Client: The target, a signal peptide-containing protein or one domain of it, has this sequence: MRFIFLFISAISIQCYAASEAMELHYCETVKKAASGVMDARQHEVPAKELHDIANHLEEQQAKKLYQELIKSAYSSKLFEDPLIKSKAVENFQTTWHEQCLAKELAKNI

The starting design, an 85-residue minibinder, is: EEEEEEEEEEEEERRRKEERRKEALDSYYNSIFQNVAFGYGEKGKPAEKKFQEAIKEAGGNIEKMLEALDDFQEEIEELKKEEEQ

A model of the two together, with the target as the first chain:
Amino acid sequence: MRFIFLFISAISIQCYAASEAMELHYCETVKKAASGVMDARQHEVPAKELHDIANHLEEQQAKKLYQELIKSAYSSKLFEDPLIKSKAVENFQTTWHEQCLAKELAKNI
Amino acid sequence: EEEEEEEEEEEEERRRKEERRKEALDSYYNSIFQNVAFGYGEKGKPAEKKFQEAIKEAGGNIEKMLEALDDFQEEIEELKKEEEQ
């Protein structure tokens, strides 16, 4: 039983080596996108401006990502303290990064 | 005189706020270029850099920034066509 399980795990690792690197790289771009959107929120860039830019995107995956990020970030509290603004940005990007990684892992199961 | 100092401080604070807002908008565009260029690796890097510079040169001009985004997406589409051949 354990040898069969380990063998299946080894095969999965070999098959996903290149795919895992691609998934990690993509989730880094999601993390950076989340950082940019919450940073804009905390510095009072109007949500309409971010939406207008996102609506110019022709690639649907990117467009949907940014629309969701903007919706989520602009539902969050605007902080006054610069240190708290920075923490909000860090927390937001970490949350979206972790969700991205979890989603990509679920595809393998 | 005290009122003049207070007005200068308020104007400087407004200018700093606006500068931070512009910086955040530039960062937002940069994240878009990186996300859209995803999957093109080293071939996409020249486009990312070119249009990051175009955004800086736009100096907050929204029409120039949107034009840069449209031109960037055209270049990425050309890379897509080359891979399909």
């Amino acid at each position: 039983m354990r040898f069969i399980f380990l063998f299946i795990s080894a095969i999965s690792i070999q098959c996903y080596a290149a795919s895992e690197a691609m998934e990690l790289h993509y989730c880094e771009t999601v993390k950076k996108a989340a950082s940019g959107v919450m940073d804009a929120r905390q510095h009072e860039v109007p949500a309409k401006e971010l939406h207008d830019i996102a609506n110019h995107l022709e690639e649907q995956q990117a467009k949907k990502l940014y629309q969701e990020l903007i919706k989520s970030a602009y539902s969050s509290k605007l902080f006054e303290d610069p240190l708290i603004k920075s923490k909000a940005v860090e927390n937001f990007q970490t949350t979206w990064h972790e969700q991205c990684l979890a989603k990509e892992l679920a595809k393998n199961i | 005189e005290e009122e003049e100092e207070e007005e200068e401080e308020e104007e400087e604070e407004r200018r700093r706020k606006e500068e931070r807002r512009k910086e955040a908008l530039d960062s937002y565009y940069n994240s878009i270029f990186q996300n859209v260029a995803f999957g093109y690796g080293e071939k996409g890097k020249p486009a990312e850099k070119k249009f990051q510079e175009a955004i800086k040169e736009a100096g907050g001009n929204i029409e120039k920034m949107l034009e840069a985004l449209d031109d960037f997406q055209e270049e990425i589409e050309e890379l897509k066509k080359e891979e399909e051949q």

Where do they meet?

Consultant: The binder's first and third helices cover a mostly helical site. Target Val37, Leu50, Ile53, Leu57 and Tyr66 offer nonpolar surface, with Asp39, His43, Glu44 and His56 among the polar residues. Every structure and outcome here is a model's prediction, untested by experiment.

Client: In the first helix, binder Ala24 rests on target Asp39 and Ala40, while Leu25 grazes Val45, Glu49, Leu50 and Ile53. Does a candidate with A24I and L25I bind more tightly or more loosely?

Consultant: Far more loosely, by prediction. Ile24 adds target His43 and Ile25 loses Ile53. Isoleucine branches close to the backbone and may fit poorly, though either substitution could be responsible.

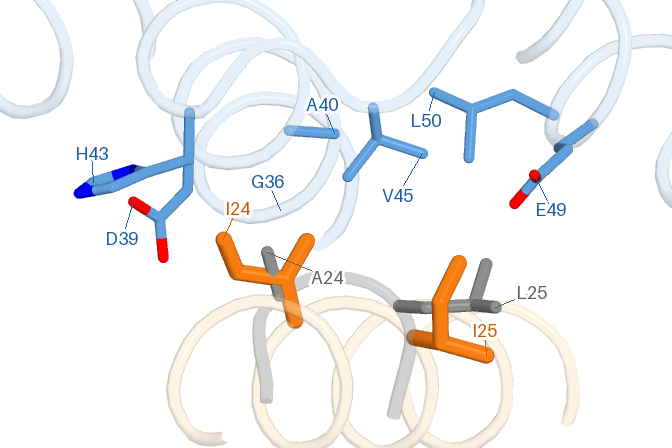
A24I and L25I near target Asp39, Ala40, His43 and Val45, with old side chains gray, new ones orange and target residues blue. Dashes in these pictures mark polar contacts in a single prediction; the text counts only contacts that most of the models share.

Client: Binder Leu69, in the third helix, lies against target Leu57. Is L69Y predicted to bind more strongly?

Consultant: No, it appears far weaker. The model cannot place this candidate reliably, so its contacts offer no explanation.

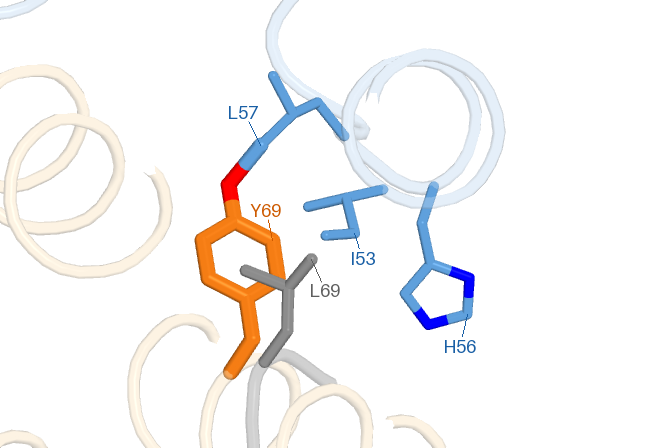
L69Y with target Ile53, His56 and Leu57.

Client: Binder Tyr29 leans on target Ile53. Does binding get worse or better with Y29F?

Consultant: Better, the prediction says, so this becomes the parent sequence. Phe29 keeps the same contact. A ring without a hydroxyl may suit that nonpolar neighbor.

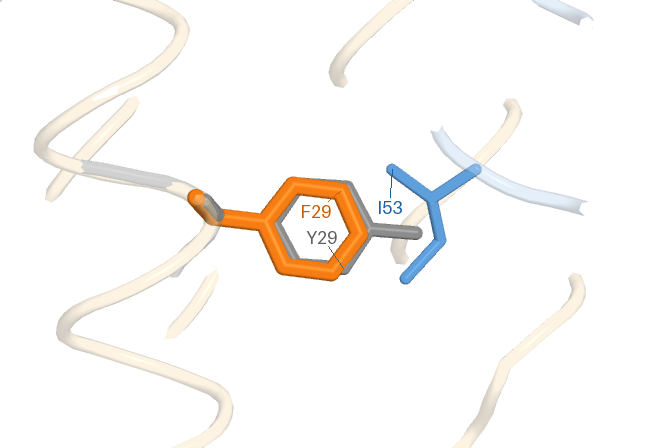
Y29F beside target Ile53.

Client: Binder Ala24 touches target Asp39 and Ala40, while Ile32 contacts Tyr66 and hydrogen-bonds to it through the backbone. Following A24K and I32M, how does the candidate compare?

Consultant: It is expected to bind far worse. Yet Lys24 adds target His43 and a salt bridge to Asp39, and Met32 adds Ile53 and Leu57. These gains don't explain the result, though long, flexible side chains can be costly to immobilize.

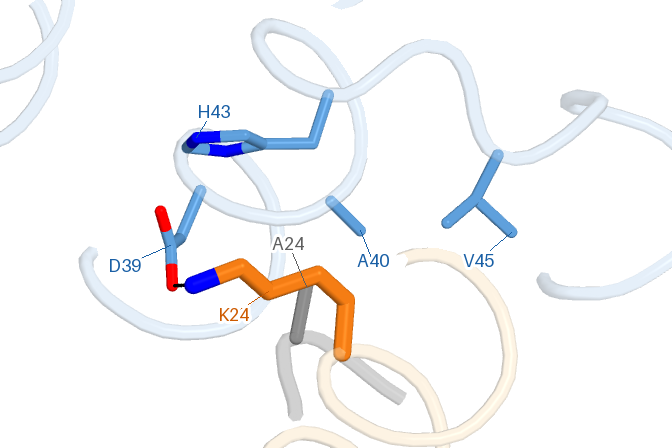
A24K near target Asp39, Ala40, His43 and Val45.

Client: Binder Leu25 only brushes the target around Val45. Is L25V alone tighter or looser?

Consultant: Much looser in the model. Val25 settles against target Val45, but binder Leu69 loses target Leu57. Valine's poorer fit in helices may disturb the binder beyond the substitution.

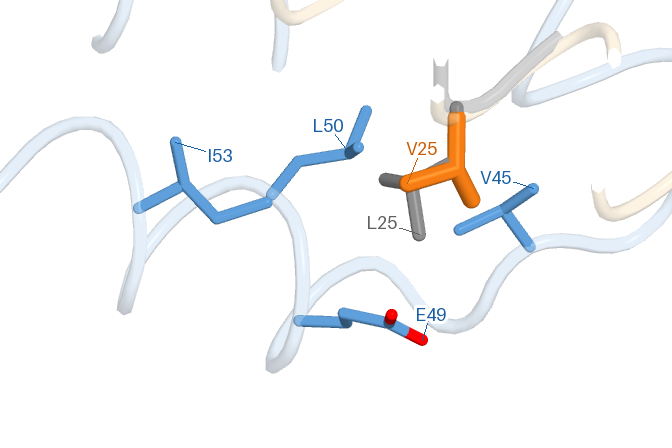
L25V among target Val45, Glu49, Leu50 and Ile53.

Client: Binder Arg21 now rests on target Val45, and Leu69 on Leu57. Are R21L and L69M predicted to strengthen binding?

Consultant: No, it appears much weaker. The binder shifts, neither new residue holds a steady contact, and binder Leu66 leaves target Ile53 and His56. The two substitutions cannot be judged separately.

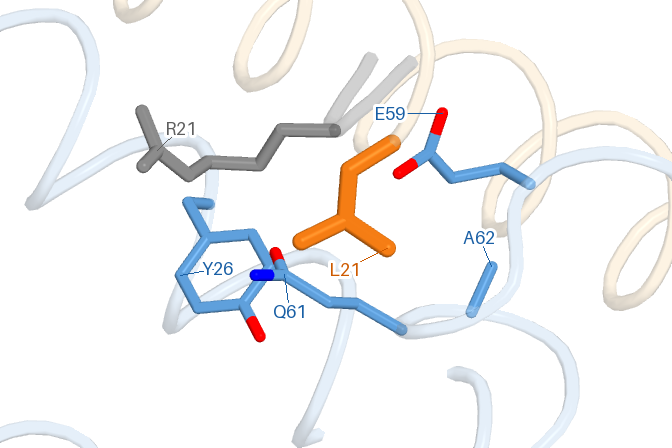
R21L, with the old binder overlaid on the new pose, and target Tyr26, Glu59, Gln61 and Ala62.

Client: Is binding worse or better with A24T, where the binder's alanine meets target Asp39 and Ala40?

Consultant: Most likely neither, by prediction, so the parent sequence stays. Thr24 hydrogen-bonds to target Asp39 and touches Ala40 and Val45, while binder Arg21 loses Val45 and Asn35 loses Tyr66. Gains and losses may cancel.

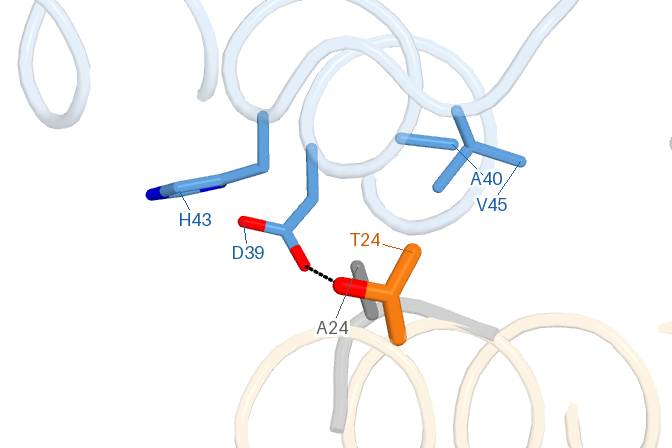
A24T near target Asp39, Ala40, His43 and Val45.

Client: Binder Tyr28 nestles among target Val37, Leu50, Ile53 and Tyr66, hydrogen-bonding to Leu50's backbone. Binder Phe38 covers Met22, His25, Tyr26 and Thr29. How does a candidate with Y28F and F38W compare?

Consultant: Its computed binding is comparable, and it isn't kept. Phe28 loses the hydrogen bond but retains the packing, and Trp38 touches only target His25 and Tyr26. The ring at 28 may matter more than its hydroxyl.

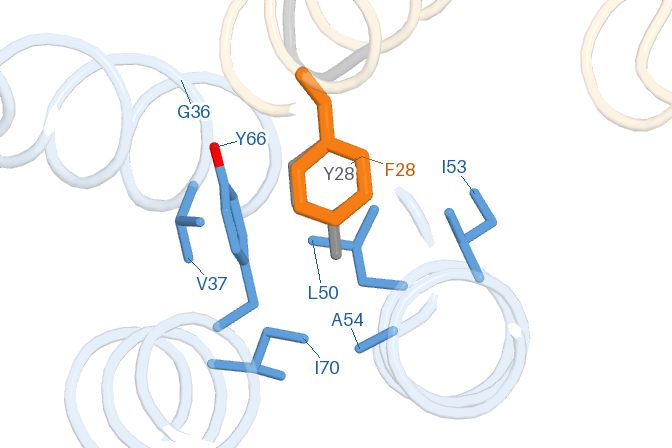
Y28F among target Val37, Leu50, Ile53 and Tyr66.

Client: Binder Arg21 contacts target Val45, which Leu25 skims. Do R21K and L25I tighten or loosen binding?

Consultant: They are predicted to loosen it greatly. Both new residues contact target Val45, so contacts explain little. Each candidate with isoleucine or valine at 25 has fared badly, which casts suspicion on branching near the backbone.

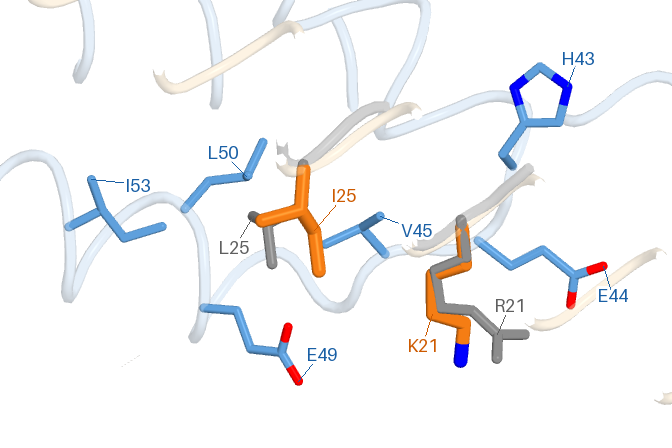
R21K and L25I near target His43, Glu44, Val45 and Glu49.

Client: Binder Tyr28 bonds to target Leu50's backbone, and Phe29 touches Ile53. Is Y28F with F29Y predicted to be stronger?

Consultant: No, it appears weaker. Both rings keep their packing, but that hydrogen bond goes, and binder Arg21 loses target Val45. Undoing the earlier gain at 29 may contribute.

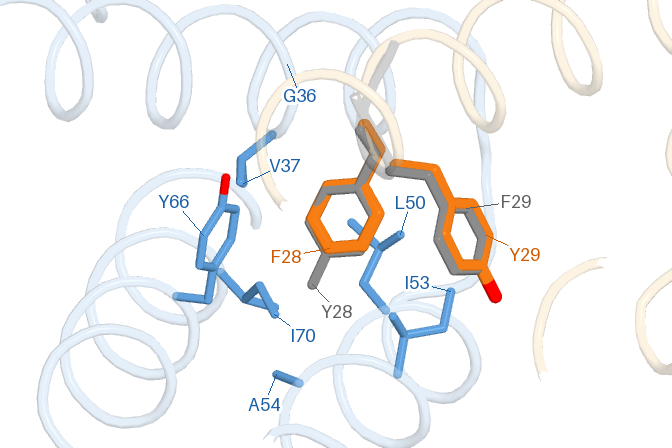
Y28F and F29Y near target Val37, Leu50, Ile53 and Tyr66.

Client: Binder Ser31 hydrogen-bonds to target Tyr66 through both side chain and backbone. Is S31L worse or better?

Consultant: Far worse, the model suggests. Leu31 touches target Lys32 instead, and both serine bonds vanish, along with binder Ile32's backbone bond to Tyr66. Leucine lacks a hydroxyl and is probably too bulky for this close approach.

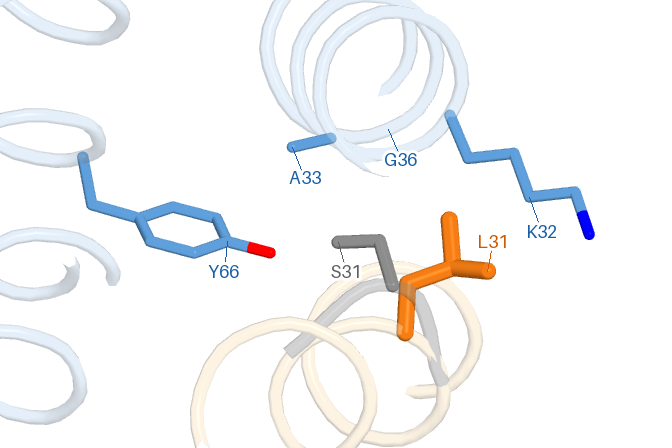
S31L near target Lys32, Ala33, Gly36 and Tyr66.

Client: Binder Arg20 lies on target His43, and Leu69 on Leu57. Following R20Y and L69F, how does binding compare?

Consultant: It is predicted to be much worse. Tyr20 keeps target His43 and Phe69 adds His56, but binder Glu77 comes close to target Glu58. Repulsion between those acids could contribute, though neither substitution is isolated.

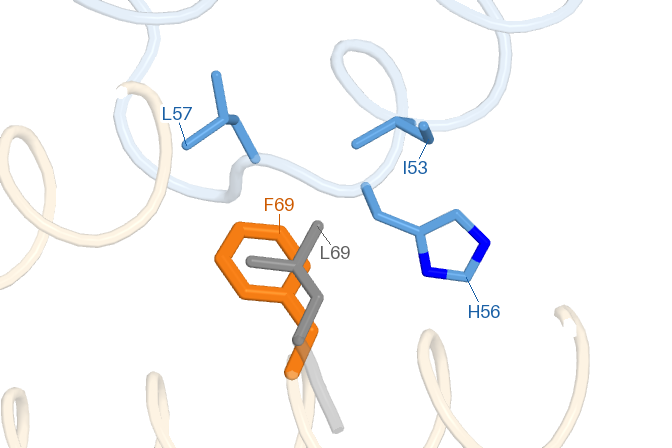
L69F near target Ile53, His56 and Leu57.

Client: With binder Phe29 on target Ile53 and Leu69 on Leu57, do F29Q and L69Y bind more tightly or more loosely?

Consultant: Far more loosely, as modelled. Gln29 keeps target Ile53, while Tyr69 adds His56 and a hydrogen bond to Glu58's backbone. However, binder Ser31 and Ile32 lose their hydrogen bonds to target Tyr66, which probably outweighs the gains.

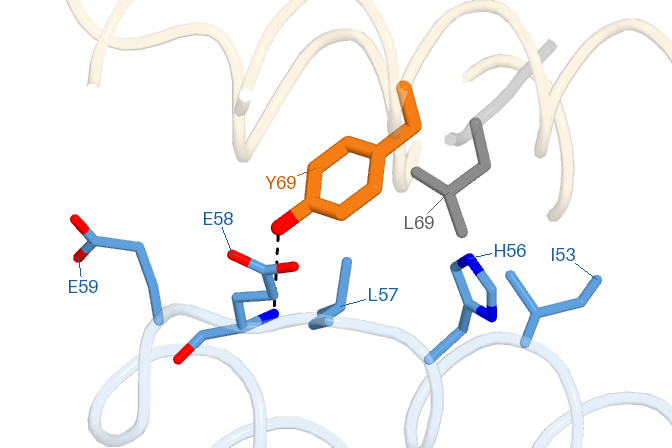
L69Y near target His56, Leu57 and Glu58.

Client: Binder Leu25 makes only glancing contact with target Val45, Glu49, Leu50 and Ile53. Is L25Q predicted to bind more strongly?

Consultant: No, it appears weaker, though less drastically than L25V. Gln25 touches target Val45 and hydrogen-bonds to Glu49. Leucine may be best at combining nonpolar bulk with a good helical fit.

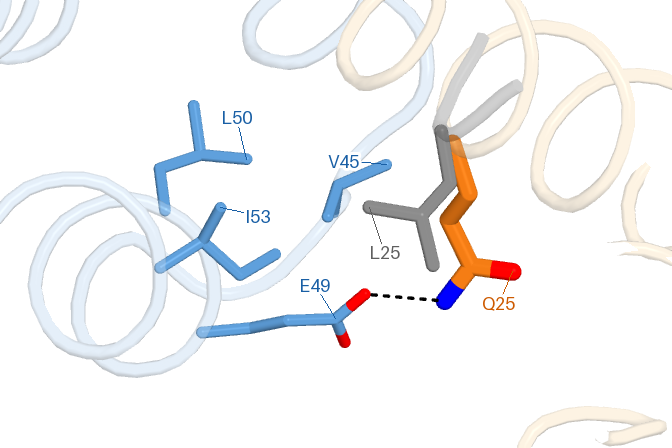
L25Q among target Val45, Glu49, Leu50 and Ile53.

Client: Does binding get worse or better when R21S replaces the binder arginine lying on target Val45?

Consultant: Worse, according to the prediction. Ser21 scarcely reaches target His43 and Val45. It probably lacks the length to cover the valine, and it gives up a positive charge near Glu44.

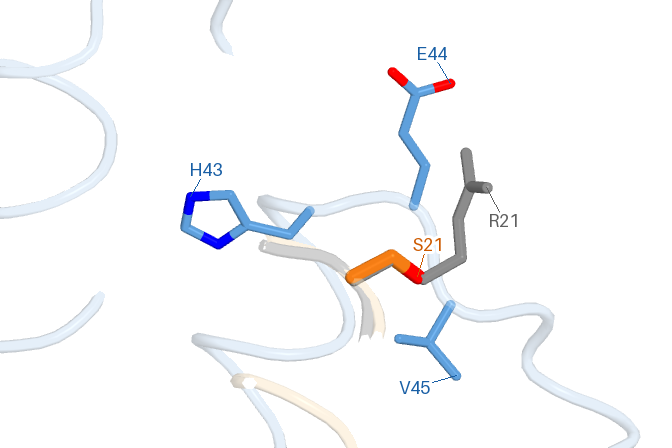
R21S near target His43, Glu44 and Val45.

Client: Binder Phe38 spans target Met22, His25, Tyr26 and Thr29, and Ile62, in the third helix, touches Ile53. Following F38A and I62A, how does the candidate compare?

Consultant: It is predicted to bind better and becomes the parent sequence. Ala38 keeps only target Tyr26, Ala62 has no lasting contact, and binder Leu66 loses Ile53 and His56. Meanwhile binder Ser31, Ile32 and Val36 gain target Ala33, Leu57 and Glu59, respectively. Less bulk may let the first helix settle closer, but neither substitution can take the credit alone.

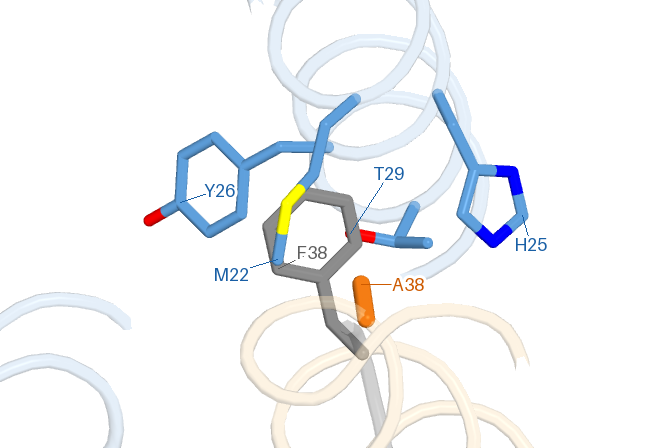
F38A near target Met22, His25, Tyr26 and Thr29.

Client: Binder Phe29 contacts target Ile53, while Asn30 has no consistent partner. Are F29Y and N30D tighter or looser?

Consultant: Neither; predicted binding is about the same, so the parent sequence stands. Tyr29 keeps target Ile53, Asp30 finds no steady partner, and binder Lys17 loses its salt bridge to target Glu44. Phenylalanine's advantage may depend on context, or Asp30 may compensate.

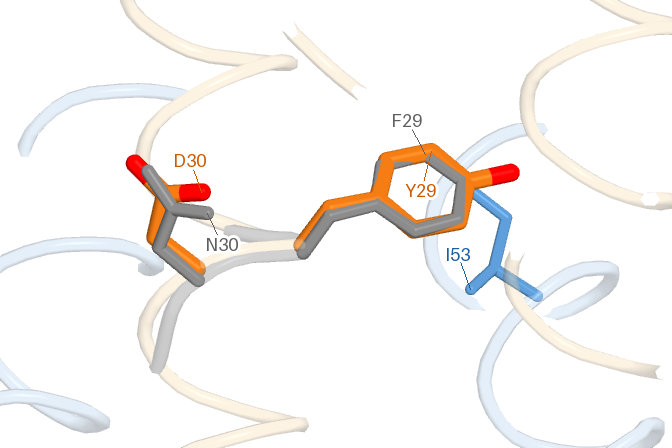
F29Y and N30D with target Ile53.

Client: Which design is best overall?

Consultant: The one carrying Y29F, F38A and I62A. It has a confidently modelled interface and is predicted to bind far better than the starting design. Its sequence is: EEEEEEEEEEEEERRRKEERRKEALDSYFNSIFQNVAAGYGEKGKPAEKKFQEAIKEAGGNAEKMLEALDDFQEEIEELKKEEEQ

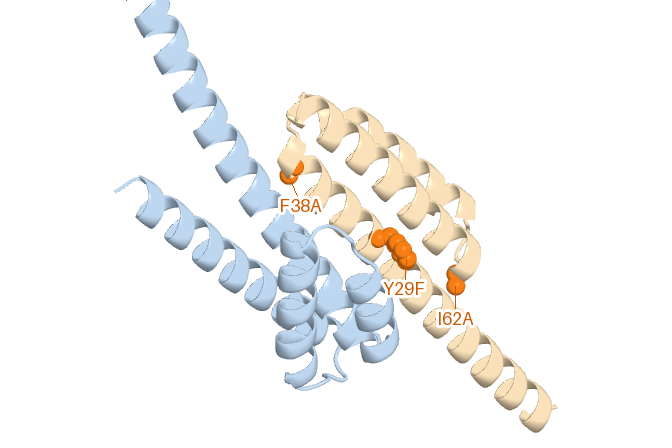
The final complex, with the target pale blue, the binder pale orange and side chains that differ from the start as orange spheres.

Client: What does this target want from a binder?

Consultant: The predictions favor an aromatic ring at binder position 28 among target Val37, Leu50, Ile53 and Tyr66, with phenylalanine at 29 against Ile53. They favor small, polar Ser31 and nonpolar Ile32, both hydrogen-bonded to target Tyr66. Around target Val45, they prefer long Arg21, Leu25 and a small residue at 24, either alanine or threonine. Leucine suits position 69 against target Leu57, and alanines at 38 and 62 are favored as a pair.

They argue against valine or glutamine at 25, serine at 21, leucine at 31 and tyrosine at 69. Larger residues at 24 look risky too, though they appear only alongside other substitutions. An extra hydrogen bond or salt bridge does not by itself improve predicted binding, so preserve the central packing and the bonds to target Tyr66 first.